# Substitutions in an antibody against an ESAT-6-like protein

The surface that the antibody covered on its target, an ESAT-6-like protein from Actinoplanes, was largely helical, mixing charged and polar side chains with alanines and an exposed tyrosine.

Target: MANDGVLLVNFESLRGAGANIAKAISSLQQQLSDLERDSKRLVESWDGEAQAAYYARQEVWRSSANDLTNILQNIKSAVDQSADDYVNTEKQATARFQ

Starting antibody Fv: VH: EVQLQQSGVELVRAGSSVKMSCKASGYTFTYYNMNWVKQRPGQGLEWIGYNFPYSDRTAYNEKFKGKTTLTVDKSSSTAYMQLRSLTSEDSAVYFCARAYPTVSKRALGYWGQGTTLTVSS VL: DIQMTQIPSSLSASLGDRVSISCRASQDIFNYLNWYQQKPDGTIKLLIYFADDLASGVPSRFSGSGSGTDYSLTISNLEQEDIATYFCQQDNLLPFTFGGGTKLEIK

Residues are numbered sequentially along each chain, and those not marked heavy or light belong to the target. All structures and outcomes were computed, and none was confirmed by experiment.

## Methionine in place of light Phe30

As for methionine at this CDR-L1 position, the antibody was predicted to bind worse. The phenylalanine had rested against Ser26, Gln29 and Gln30, its backbone hydrogen-bonded to Ser33. The mutant could not be placed reliably, but a flexible chain may have covered this patch less well than a flat ring.

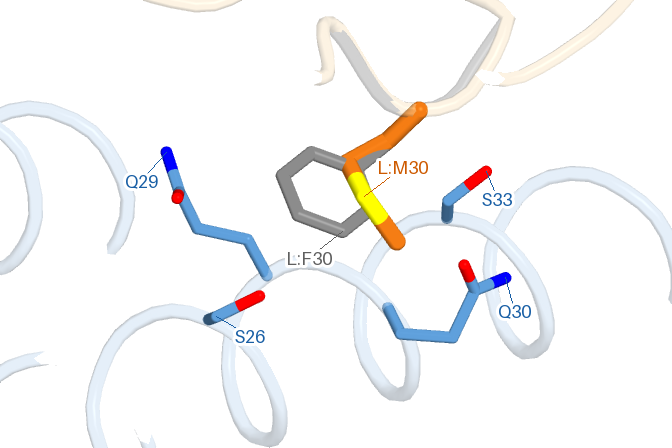
Methionine (orange) in place of light Phe30 (gray), overlaid on the earlier pose, with target Ser26, Gln29, Gln30 and Ser33 in blue. In every panel, a dashed line is a polar contact in that particular model; a bond that most other predictions lack is treated as absent in the text.

## Histidine in place of heavy Pro101

With histidine here in CDR-H3, predicted affinity stayed put. The proline had only grazed Glu44 and Tyr55. The histidine's backbone hydrogen-bonded to Tyr55, without evident benefit.

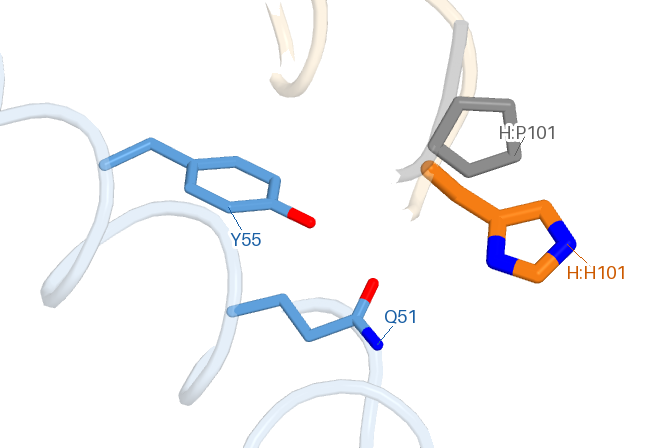
Histidine in place of heavy Pro101, near Gln51 and Tyr55.

## Glycine in place of heavy Thr102

As a variant of the starting design, this CDR-H3 mutant was a stronger predicted binder. The threonine had brushed Glu44 and Tyr55, whereas glycine made a backbone hydrogen bond to Tyr55. Heavy Tyr32 gained a bond to Gln51, and heavy Arg57 and Lys105 settled against Glu59, although light Asp52 lost its salt bridge to Arg37. Removing the branched side chain may have let the loop fit more closely. This became the best design so far.

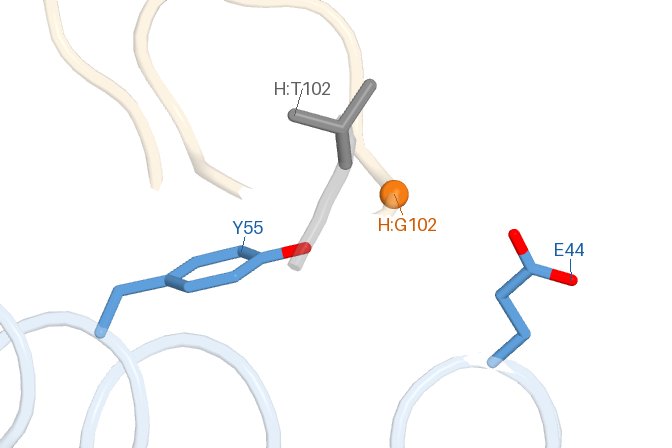
Glycine in place of heavy Thr102, beside Glu44 and Tyr55.

## Glutamate and serine in place of heavy Tyr31 and Tyr50

As for this pair, modelled binding ended up worse. In CDR-H1, the tyrosine had covered Gly48, Glu49 and Ala52, while glutamate reached only Gly48 and may have been repelled by Glu49. In CDR-H2, serine lost the tyrosine's packing and hydrogen bond with Glu59. Either substitution could have been responsible.

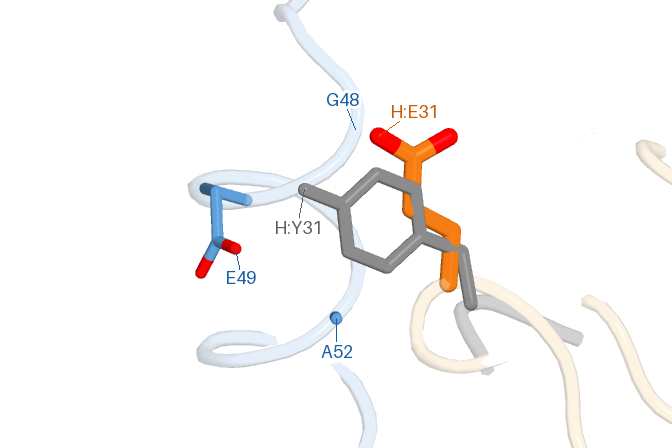
Glutamate in place of heavy Tyr31, with Gly48, Glu49 and Ala52.

## Proline in place of heavy Val103

With proline at this CDR-H3 position, expected affinity held steady. Like valine, it lay against Glu36 and Lys40 and made a backbone hydrogen bond to Gln58, so either compact nonpolar residue seemed to serve.

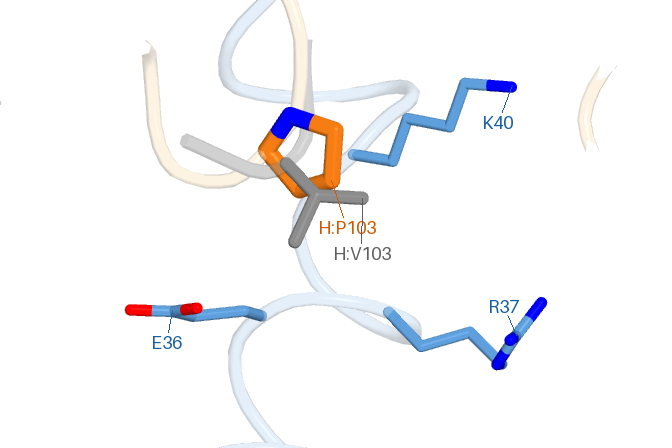
Proline in place of heavy Val103, near Glu36, Arg37 and Lys40.

## Aspartate in place of heavy Ser55

Against the best design so far, this CDR-H2 mutant was an equally effective predicted binder. Serine had skimmed Glu59, and aspartate skimmed Ala56, probably too lightly to matter.

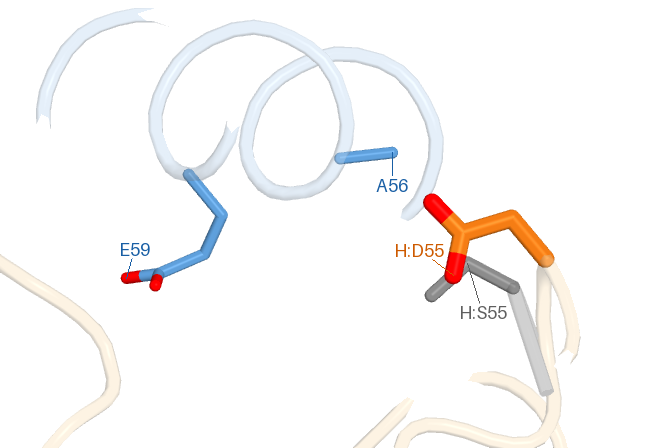
Aspartate in place of heavy Ser55, near Ala56 and Glu59.

## Tyrosine in place of light Leu93

As for tyrosine here in CDR-L3, the antibody was expected to bind about as well as before. Leucine had been in marginal contact with Gln29 and Asn66. The larger ring leaned on Gln29 but apparently added little.

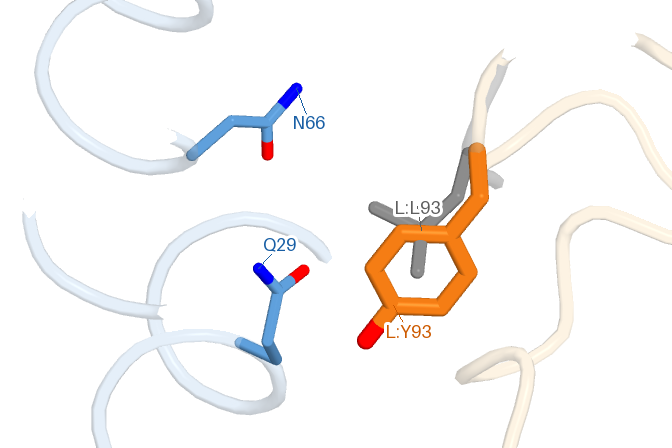
Tyrosine in place of light Leu93, beside Gln29 and Asn66.

## Threonine and aspartate in place of light Phe50 and Leu93

With both substitutions, computed affinity hardly moved. Threonine in CDR-L2 gave up the phenylalanine's packing on Arg37, while aspartate in CDR-L3 hydrogen-bonded to Gln29. The antibody also shifted on the target, so losses and gains may have cancelled.

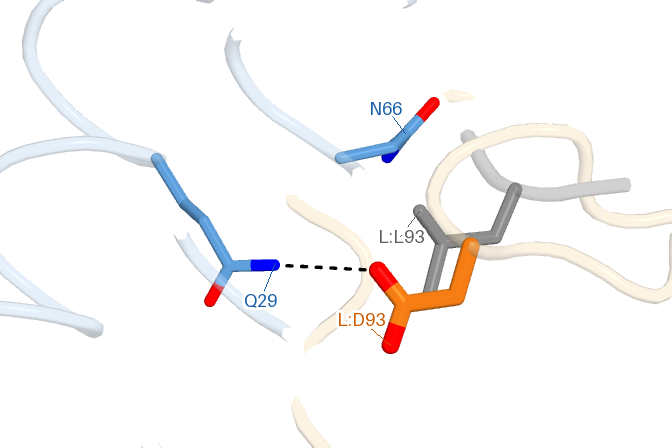
Aspartate in place of light Leu93, beside Gln29 and Asn66.

## Serine and asparagine in place of heavy Gly102 and Ser104

This CDR-H3 mutant matched the best design so far in predicted strength. Serine lacked the glycine's backbone bond to Tyr55 and just reached Glu44, suggesting that the bond was dispensable. Asparagine traded faint contacts with Tyr55 and Gln58 for faint ones with Glu36 and Tyr55.

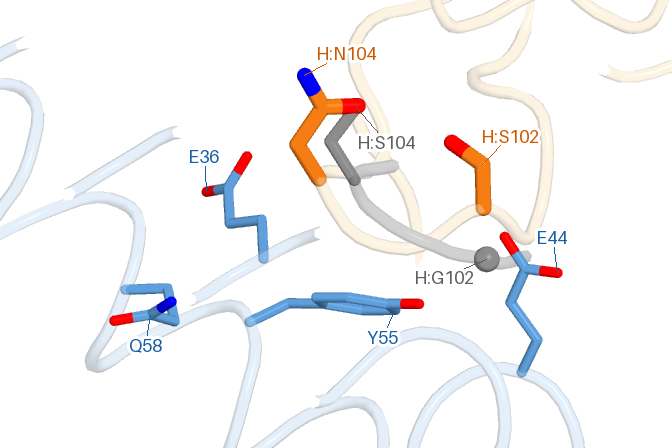
Serine and asparagine in place of heavy Gly102 and Ser104, with Glu36, Glu44, Tyr55 and Gln58.

## Aspartate in place of light Tyr32

As for aspartate at this CDR-L1 position, predicted binding ended up worse. The tyrosine had packed against Ser33 and hydrogen-bonded to Glu36 and Arg62. No dependable pose emerged for the mutant, but a short acidic side chain presumably could not span these partners.

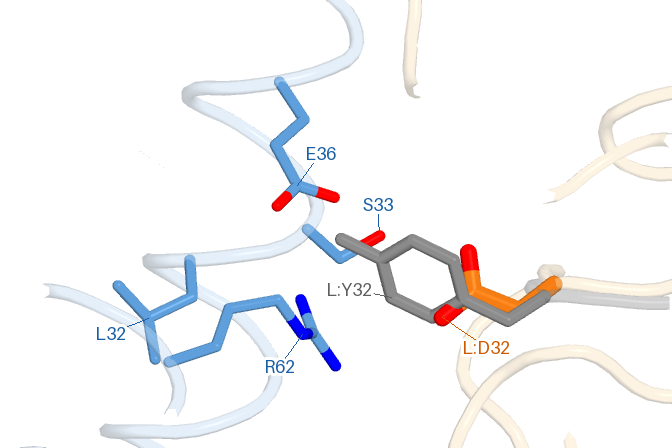
Aspartate in place of light Tyr32, with Leu32, Ser33, Glu36 and Arg62.

## Leucine and serine in place of heavy Ser55 and Gly102

With this pair, expected affinity stayed level. Leucine in CDR-H2 packed against Ala56 and Glu59, where serine had hardly reached the target. Serine in CDR-H3 kept the backbone bond to Tyr55 this time, again suggesting room for a small side chain.

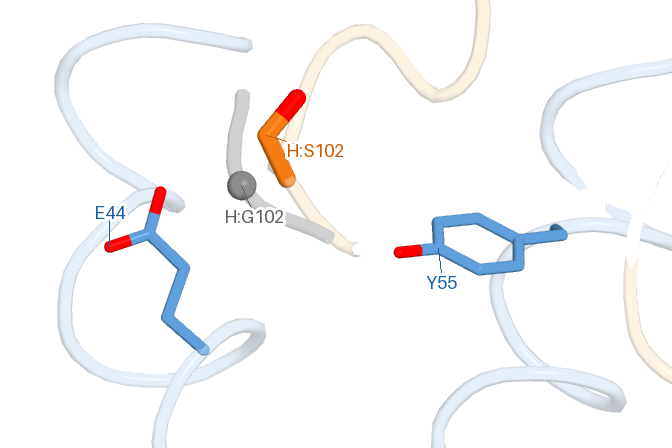
Serine in place of heavy Gly102, beside Glu44 and Tyr55.

## Leucine and asparagine in place of light Tyr32 and Leu93

As a variant of the best design so far, this mutant was a weaker predicted binder. Leucine, having no hydroxyl, lost the bonds to Glu36 and Arg62 and only brushed them and Ser33. Asparagine was as peripheral as its predecessor, just touching Asn66. Earlier results made the lost tyrosine the likelier cause, though this pair could not prove it.

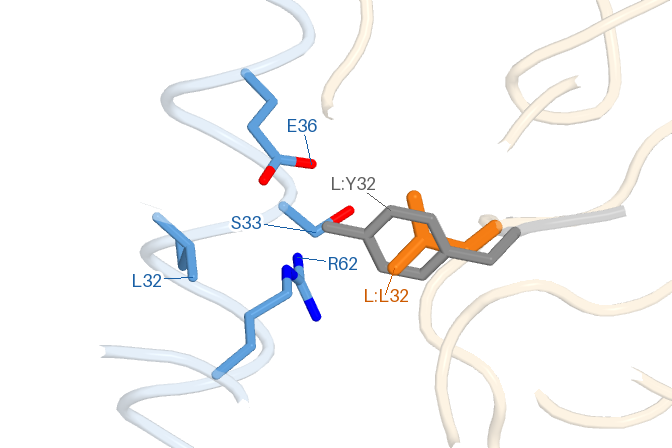
Leucine in place of light Tyr32, with Leu32, Ser33, Glu36 and Arg62.

## Leucine in place of heavy Gly102

As for leucine here in CDR-H3, modelled binding ended up worse. It kept the backbone bond to Tyr55 and pressed against Glu44, but heavy Val103 lost its bond to Gln58 and heavy Tyr32 its bond to Gln51. Taken with threonine, glycine and serine, this suggested that bulk disturbed the loop's fit.

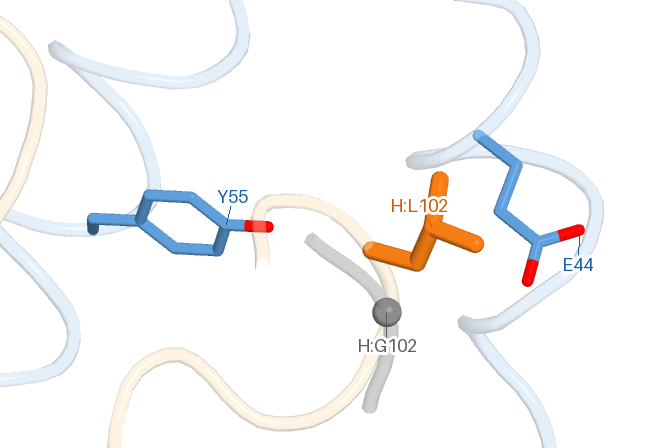
Leucine in place of heavy Gly102, beside Glu44 and Tyr55.

## Glutamine and lysine in place of heavy Tyr31 and Ser104

With these substitutions in CDR-H1 and CDR-H3, predicted affinity decreased. Glutamine removed the ring covering Gly48, Glu49 and Ala52, and lysine added length and charge where serine had grazed Tyr55 and Gln58. The mutant's position was too uncertain to explain the decline, although both mutants lacking heavy Tyr31 had fared worse.

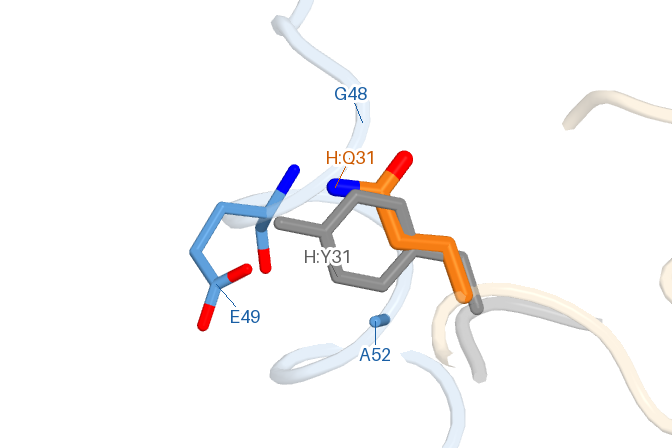
Glutamine in place of heavy Tyr31, with Gly48, Glu49 and Ala52.

## Glutamine in place of heavy Lys105

Against the best design so far, this CDR-H3 mutant was a stronger predicted binder. Lysine had packed against Tyr55 and Glu59 and formed a salt bridge with the latter. Glutamine kept only the Tyr55 contact, which heavy Pro101 now joined. The contacts did not fully explain the gain, but a neutral amide may have been easier to bury than a charge. Glutamine was carried forward alongside heavy Gly102.

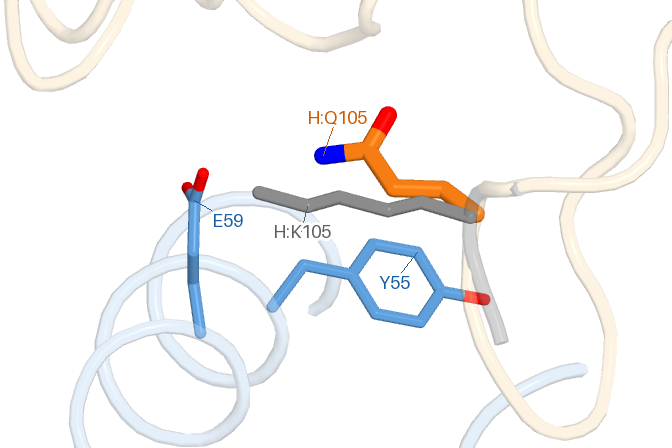
Glutamine in place of heavy Lys105, beside Tyr55 and Glu59.

## Aspartate and proline in place of heavy Ser55 and Val103

As for this pair, the antibody was predicted to bind better. Aspartate in CDR-H2 packed against Val60, where serine had skimmed Ala56 and Glu59. Proline in CDR-H3 kept Glu36 and Lys40 and added Tyr55, but lost the backbone bond to Gln58. The pose shifted, moving heavy Tyr31 from Gly48 and Glu49 onto Ala53 and Ala56, and heavy Asn33 hydrogen-bonded to Glu59. Each substitution alone had made little difference before heavy Gln105 was present, so the gain may have depended on their pairing or on that glutamine. Both were kept.

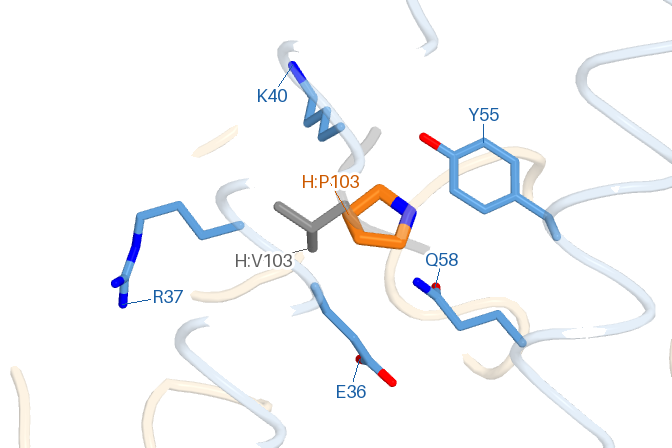
Proline in place of heavy Val103, with Glu36, Arg37, Lys40, Tyr55 and Gln58.

## What the predictions favored

The best design overall carried heavy Asp55, Gly102, Pro103 and Gln105 with an unchanged light chain. It was predicted to bind far better than the start, with moderate confidence in the modelled interface.

Final design: VH: EVQLQQSGVELVRAGSSVKMSCKASGYTFTYYNMNWVKQRPGQGLEWIGYNFPYDDRTAYNEKFKGKTTLTVDKSSSTAYMQLRSLTSEDSAVYFCARAYPGPSQRALGYWGQGTTLTVSS VL: DIQMTQIPSSLSASLGDRVSISCRASQDIFNYLNWYQQKPDGTIKLLIYFADDLASGVPSRFSGSGSGTDYSLTISNLEQEDIATYFCQQDNLLPFTFGGGTKLEIK

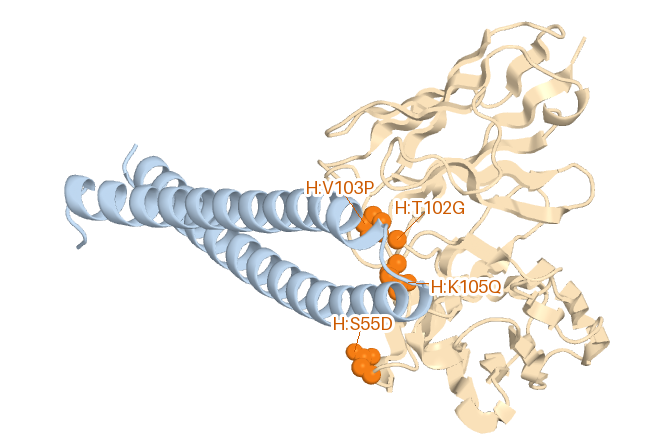
The final complex, with the target pale blue, the antibody pale orange and the substituted side chains as orange spheres.

The predictions favored aromatic residues at light Phe30, over Ser26, Gln29 and Gln30, and at light Tyr32, whose ring and hydroxyl suited Ser33, Glu36 and Arg62. Less certainly, they favored a ring at heavy Tyr31, over Ala52, Ala53 and Ala56. Salt bridges from heavy Arg106 to Glu59, heavy Arg57 to Asp67 and light Asp91 to Arg62 also featured in the final model, though none was tested by substitution.

Around Tyr55, the predictions favored a very small residue at heavy 102, neutral glutamine at heavy 105 and compact proline at heavy 103, the last together with aspartate at heavy 55. Light 93 appeared tolerant. The changes to avoid were bulk at heavy 102 and nonaromatic replacements for light Phe30, light Tyr32 and probably heavy Tyr31.